Scientist: The target is peptidyl-tRNA hydrolase, the enzyme that frees tRNA from unfinished peptides, and the binder is an 82-residue miniprotein.

Target: MKQAIVARADIGMGEGKLAAQVAHASLSAYEDTDSRTRKRWKGEGQKKVVLKANGESKLFELASKAEHEGIPHAIIRDAGHTQLEPGTVTALAIGPGDDDIIDRVTGDLSLY

Starting binder: MSKYEFPPDATPEEIAEVVKALFEEYGTEGFSYAADLFIDAAEKGGLDAEALKKTLEEEFPDYEDYIEFFKLFLDAFEAEHS

The predicted pose of the binder on its target:
């Protein structure tokens, strides 16, 4: 099983900010995940894949797909402490869940 | 403005208390605030990410999930800035 984190590649996040937004998204989706799934994912090594997308519309499209599949997910917005506009959508986490279920949502996105 | 700041000469324990307070008050939203404060302070005065990780592990076991994810951020930050 795995968790997919989709990070904006088009907004010029520095590496530290990217790491922070990815980790934040991962935690937020994890918090919406049932305890059995949490334990299984942690027991298997907490596999994460970081994917890239351009534009916030793609993140909302993927979040809608996750919602239709009943998969935990979280959209992360920047808090405004950086050069980004406050409220900028930066990342979406999907899962954790079974690989095939996550793949149905993320489809053909490229690795970051 | 955030009501939480890292003092210029903060010890790892003082920094960990700010991080914990942000998690307690804001939940996962506190994660972004804590991370941004860490990044800003690290650029200005060289906060020690390894010391902070060790202190969080030792001092605050009650926030295991939040601290685990914050350590992933710190690991990534150090890999890129070492």
């Amino acid at each position: 099983m795995k968790q997919a984190i989709v990070a904006r590649a088009d907004i010029g996040m520095g590496e530290g900010k990217l790491a922070a937004q990815v980790a934040h998204a991962s935690l937020s989706a994890y918090e919406d995940t049932d305890s059995r799934t949490r334990k299984r994912w942690k027991g298997e090594g907490q596999k994460k894949v970081v994917l890239k997308a351009n534009g916030e519309s793609k993140l909302f499209e993927l979040a809608s797909k996750a919602e239709h599949e009943g998969i935990p997910h979280a959209i992360i917005r920047d808090a405004g402490h950086t050069q980004l506009e406050p409220g900028t959508v930066t990342a979406l986490a999907i899962g954790p869940g079974d690989d095939d279920i996550i793949d149905r949502v993320t489809g053909d996105l490229s690795l970051y | 403005m955030s009501k939480y700041e890292f003092p210029p000469d903060a010890t790892p324990e003082e920094i960990a208390e700010v991080v914990k307070a942000l998690f307690e008050e804001y939940g996962t939203e506190g994660f972004s605030y804590a991370a941004d404060l860490f990044i800003d302070a690290a650029e200005k005065g060289g906060l020690d990410a390894e010391a902070l990780k060790k202190t969080l592990e030792e001092e605050f076991p009650d926030y295991e999930d939040y601290i685990e994810f914050f350590k992933l951020f710190l690991d990534a930050f150090e890999a890129e800035h070492s």

Where do they meet?

Colleague: Binder helices 2 and 4 cover the target helix running from Glu15 to Glu31. It offers small alanines, His24 and Leu27, bordered by charged residues including Lys17 and, nearby, Lys42, Lys48 and Asp78. All structures and outcomes here are computed predictions, untested by experiment.

Scientist: What do Y33I in helix 2 and F60L in a loop do?

Colleague: Together they are predicted to strengthen binding, and both are kept. Binder Tyr33 rests on target Ala79 and His81, whereas isoleucine only grazes Ala79. Position 60 has no lasting target contact either way. Binder Ser32 gains a hydrogen bond to target Gln21, while other contacts with target Ala20 and Glu31 disappear, so the contacts don't clearly explain the gain.

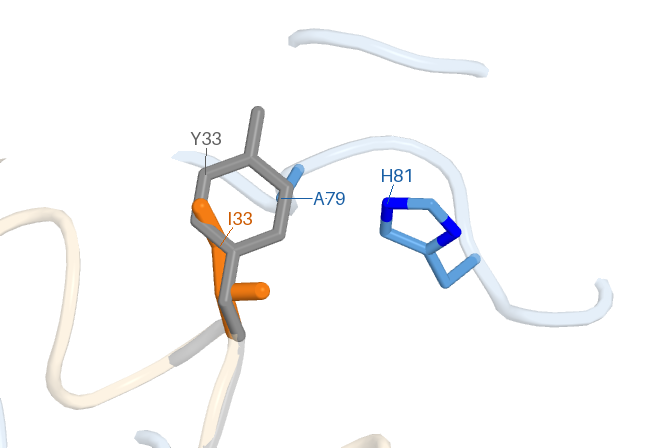
Y33I near target Ala79 and His81, with the old side chain gray, the new one orange and target residues blue. Here and below, any dashes link polar atoms that lie close in one sampled model; the text counts only contacts that most of the models share.

Scientist: What about F31V with F73A?

Colleague: Predicted binding is much weaker than for the running best. Binder Phe31 covers target Ala23, His24 and Leu27, but valine reaches only Leu27. On helix 4, shrinking Phe73 keeps target Ala19 and loses Ala20. Large rings probably fill the space above these alanines, though neither substitution is isolated.

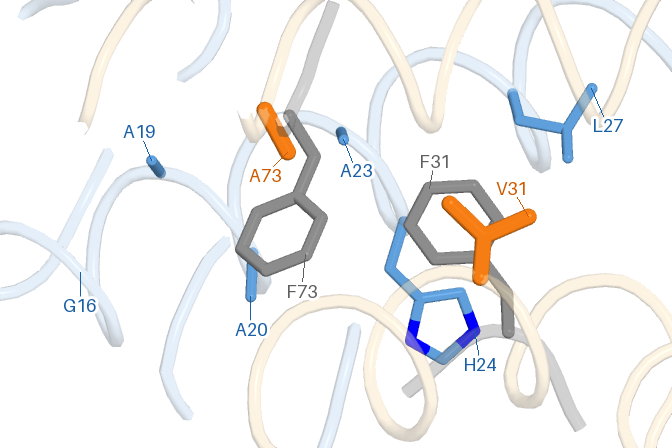
F31V and F73A with target Ala19, Ala20, Ala23, His24 and Leu27.

Scientist: And A35Y with H81L in the binder?

Colleague: That mutant is predicted to weaken binding sharply. Binder Ala35 and His81 lightly touch target Ala20 and Gly16, respectively, and the mutant cannot be placed reliably. Tyrosine may be too bulky so near the target helix, but the leucine could also contribute.

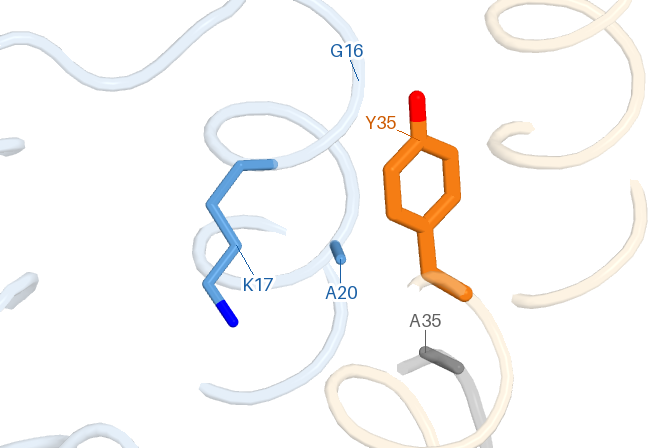
A35Y beside target Gly16, Lys17 and Ala20.

Scientist: How does F77L in helix 4 fare?

Colleague: It is predicted to strengthen binding and joins the running best. Binder Phe77 presses against target Gly16, which leucine only brushes, and binder Ile39 now meets target Lys17. The smaller side chain may let neighboring helix 2 settle more comfortably.

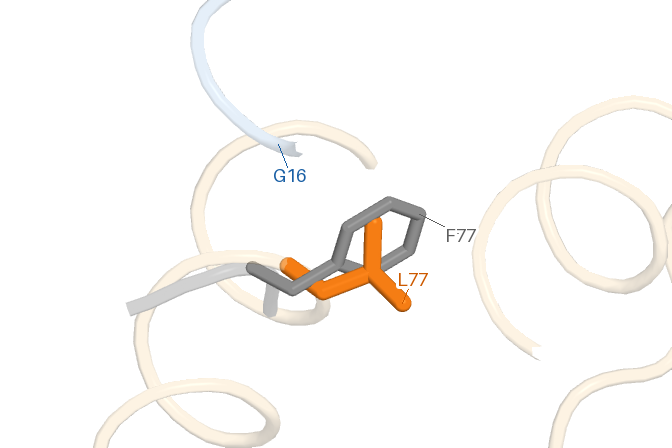
F77L beside target Gly16.

Scientist: What happens with D65R and E80H?

Colleague: Modelled binding weakens greatly. Binder Asp65 hydrogen-bonds to target Tyr30 and forms a salt bridge with Lys42, while binder Glu80 bonds to the backbone of target Gly16. The new contacts are uncertain, but arginine would bring positive charge toward a lysine, and histidine may miss the backbone bond.

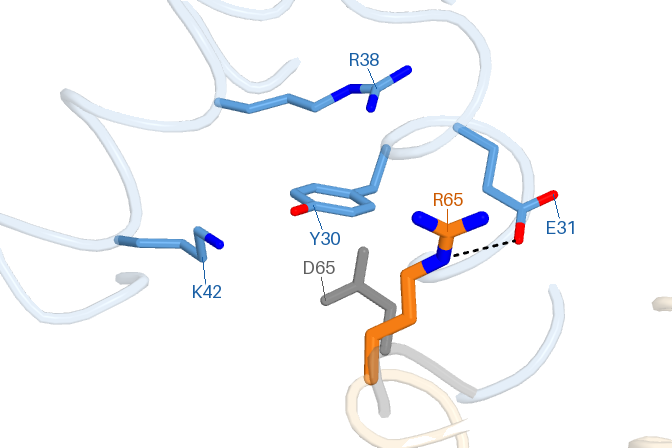
D65R with target Tyr30, Glu31, Arg38 and Lys42.

Scientist: And Y63A with Y66G?

Colleague: These are predicted to weaken binding severely, leaving no dependable arrangement. Binder Tyr63, in a loop, makes no consistent target contact, while Tyr66 lies against target Leu27. Glycine removes that side chain and may also loosen helix 4.

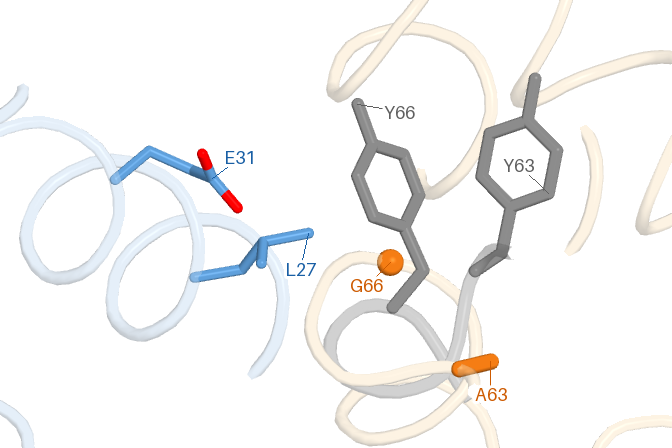
Y66G and Y63A with target Leu27 and Glu31.

Scientist: What about T28S and I39E, both in helix 2?

Colleague: Binding is expected to be far weaker. Like threonine, serine keeps a backbone hydrogen bond with target His24, but it trades packing against Leu27 for a bond to target Glu31, which binder Tyr66 also gains. Binder Ile39 sits against target Gly16 and Lys17, which glutamate hardly engages. The added hydrogen bonds apparently cannot replace the nonpolar packing.

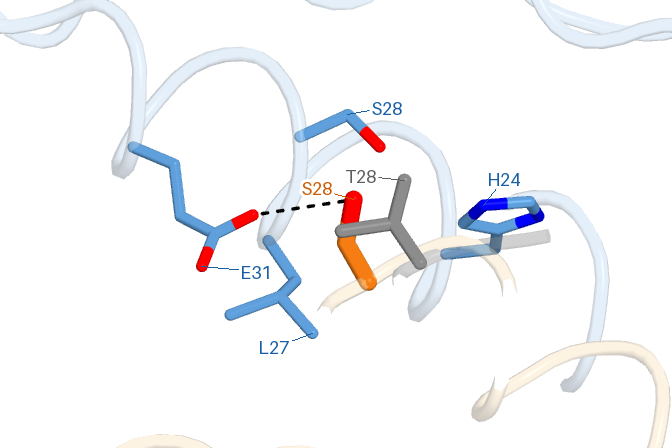
T28S with target His24, Leu27, Ser28 and Glu31.

Scientist: How do D36W and L72Y do?

Colleague: They are predicted to weaken binding greatly. Binder Asp36 forms a salt bridge with target Lys17 and touches target His81, while binder Leu72 just reaches target Lys48. The mutant's placement is unresolved. Lost charge pairing and added bulk are both plausible causes.

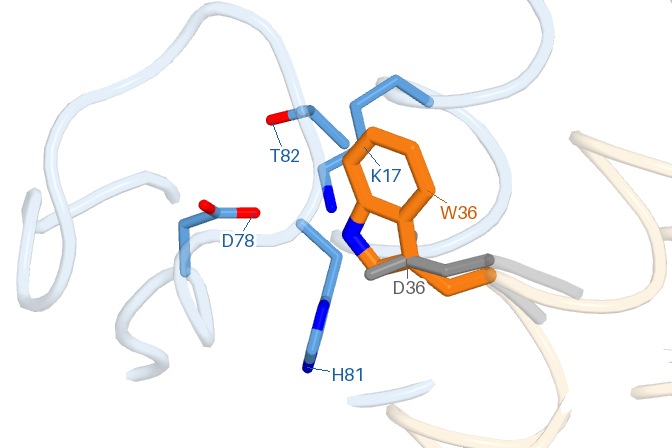
D36W laid onto the earlier design's pose, with target Lys17, Asp78, His81 and Thr82.

Scientist: And E68D with E80K, along helix 4?

Colleague: The pair is predicted to weaken binding. Binder Glu68 pairs with target Lys42 and hydrogen-bonds to Gln46, but the shorter aspartate only skims Lys42. Lysine at binder position 80 might seem suited to target Glu15, yet it forms no salt bridge and loses the bond to the Gly16 backbone.

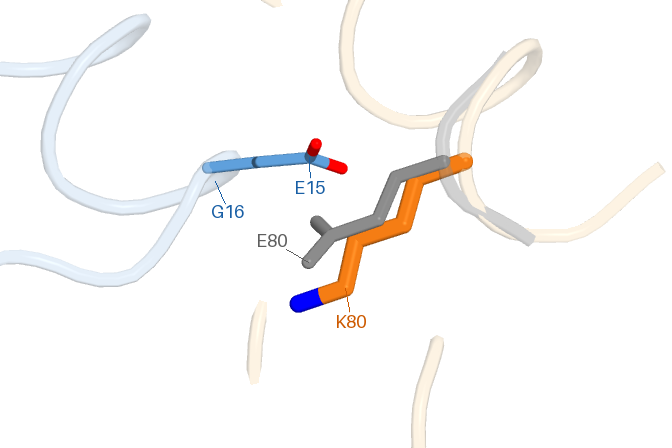
E80K beside target Glu15 and Gly16.

Scientist: What does D36H do alone?

Colleague: It weakens predicted binding considerably. Histidine still leans on target Lys17, but the salt bridge and the contact with target His81 go, as does binder Ser32's hydrogen bond to target His24. This suggests the negative charge is valuable even with target Asp78 close by.

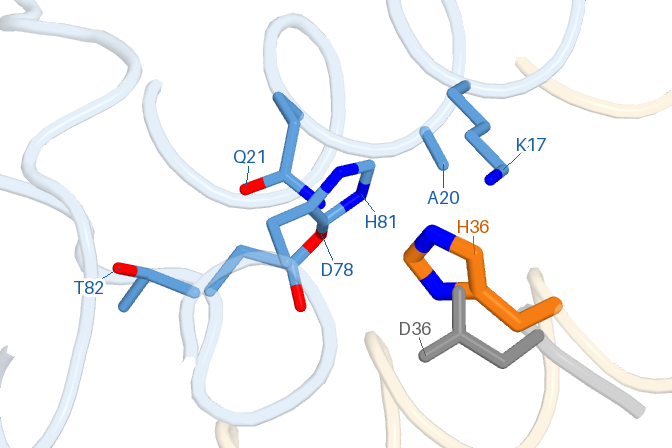
D36H with target Lys17, Asp78, His81 and their neighbors.

Scientist: What about S32Y with F69A?

Colleague: A large loss of binding is predicted, with no trustworthy placement. Binder Ser32 hydrogen-bonds to target His24, where tyrosine may not fit. Binder Phe69 spans target Ser26, Leu27, Tyr30 and Trp41, a surface alanine could hardly cover. Either substitution could be responsible.

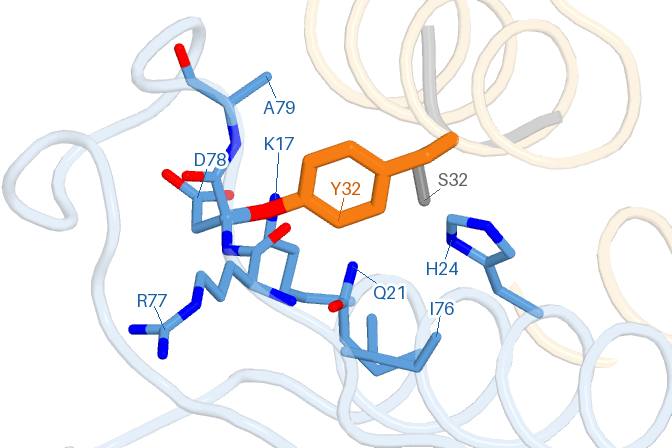
S32Y among target residues including Gln21, His24 and Asp78.

Scientist: And F38V with F69E?

Colleague: This mutant is predicted to strengthen binding and becomes the running best. Binder Glu69 keeps only target Leu27 from the ring's old contacts, but adds a salt bridge to target Lys48. Binder Thr28 also gains a hydrogen bond to target Ser28 and packing against Glu31. Position 38, in helix 2, stays without stable target contact. The new charge pair may outweigh the lost ring, although valine could help within the binder.

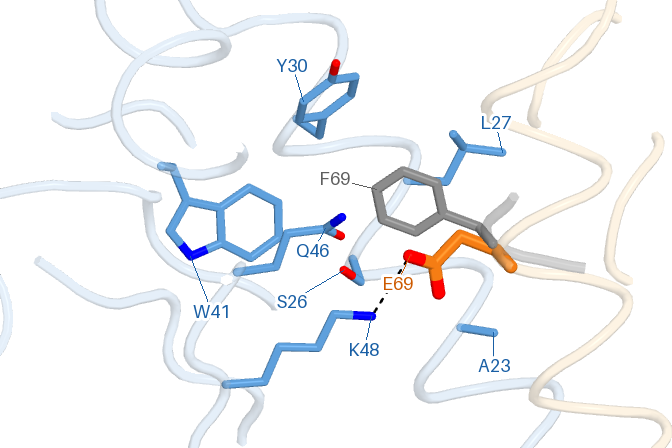
F69E with target Ser26, Leu27, Tyr30, Trp41 and Lys48.

Scientist: What follows from E69K with A76G?

Colleague: Predicted binding falls steeply, and the new contacts can't be assigned. Lysine would face target Lys48 with a like charge where binder Glu69 forms a salt bridge. Binder Ala76 only grazes target Ala19, but glycine could destabilize helix 4.

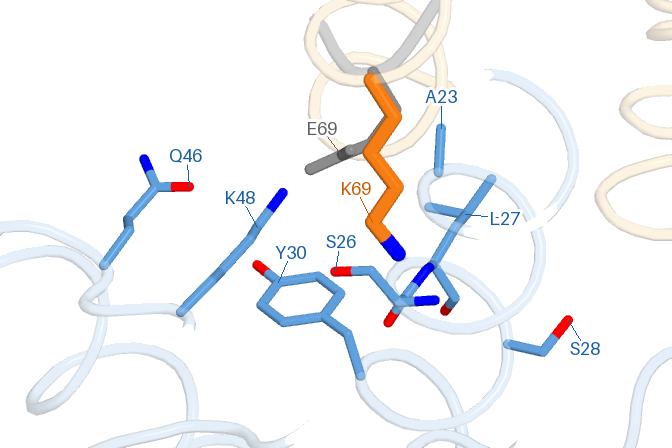
E69K laid onto the earlier design's pose, with target Leu27, Tyr30, Gln46 and Lys48.

Scientist: How about D36R?

Colleague: It is predicted to weaken binding drastically. No reliable complex emerges, but arginine would replace the attraction to target Lys17 with repulsion, and might crowd target His81 and Thr82, which aspartate touches. Nearby target Asp78 apparently doesn't compensate.

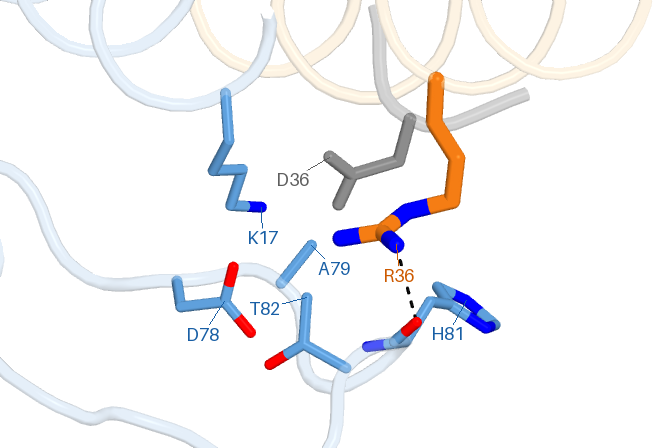
D36R with target Lys17, Asp78, Ala79, His81 and Thr82.

Scientist: And E29D with E80D?

Colleague: Binding is predicted to weaken. Either acid at binder position 29 makes only glancing contact with target His24. In the running best, Glu80 hydrogen-bonds to the backbone of target Glu15 and Gly16. Aspartate loses both bonds and sits near Glu15's negative charge, while binder Ile39 loses target Lys17. With charge unchanged, reach seems to matter.

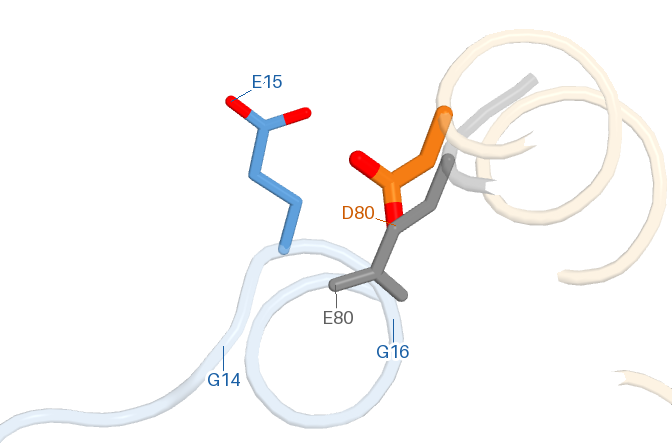
E80D beside target Gly14, Glu15 and Gly16.

Scientist: What does Y66H do?

Colleague: The prediction is much weaker binding. Binder Tyr66 lies across target Leu27 and Glu31, whereas histidine keeps only Leu27. Contacts along helix 2 also shift, with binder Thr28 moving a hydrogen bond from target Ser28 to Glu31. The smaller, more polar ring probably covers this patch less well.

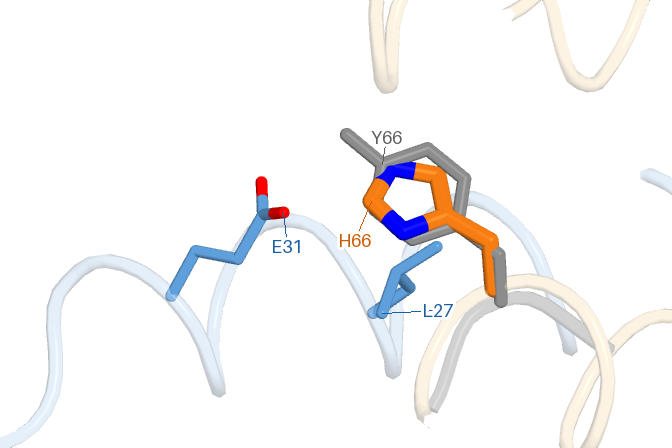
Y66H beside target Leu27 and Glu31.

Scientist: And E69K by itself?

Colleague: It is predicted to weaken binding greatly, so the earlier loss doesn't require A76G. The binder's placement is again uncertain, but exchanging the salt bridge to target Lys48 for repulsion would fit both mutants.

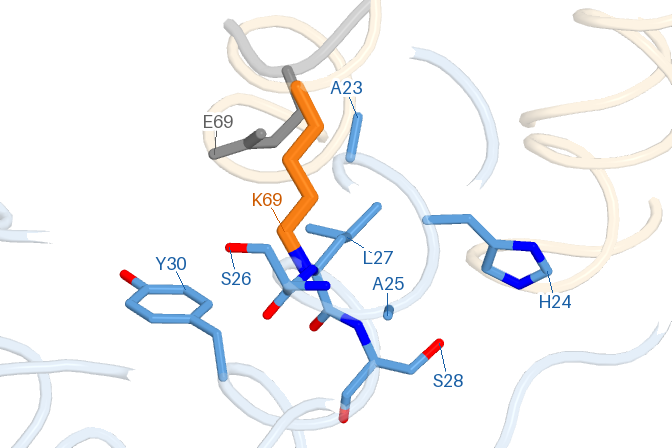
E69K laid onto the earlier design's pose, with target Ala23, Ser26, Leu27 and Tyr30.

Scientist: Which design is best overall?

Colleague: The one carrying Y33I, F38V, F60L, F69E and F77L. It is predicted to bind far more strongly than the start, with a confidently modelled interface.

Its sequence: MSKYEFPPDATPEEIAEVVKALFEEYGTEGFSIAADLVIDAAEKGGLDAEALKKTLEEELPDYEDYIEEFKLFLDALEAEHS

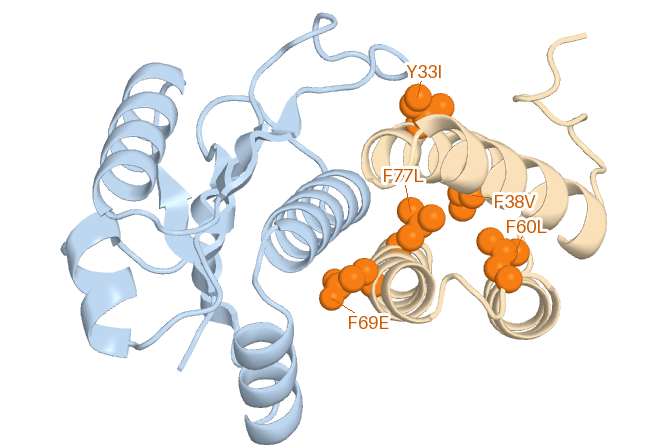
The final complex, with the target pale blue, the binder pale orange and side chains that differ from the start as orange spheres.

Scientist: So what does this target want from a binder?

Colleague: The predictions favor acids facing the target's lysines: binder Asp36 for Lys17, Asp65 and Glu68 for Lys42, and Glu69 for Lys48. Glutamate also appears to have the length needed at binder position 80 to reach the target backbone.

Between these, they favor aromatic binder residues, with Phe31 and Phe73 over the target's alanines and Tyr66 over Leu27. Binder Thr28 and Ser32 supply compact hydrogen-bonding partners for target His24, and binder Ile39 adds nonpolar packing. Near target Gly16, leucine suits position 77 better than phenylalanine.

The clearest things to avoid are positive charge at binder position 36 or 69 and histidine at 36 or 66. Less directly, the paired substitutions argue against shortening Glu68 or Glu80, shrinking Phe31 or Phe73, and putting bulky rings at positions 32 or 35.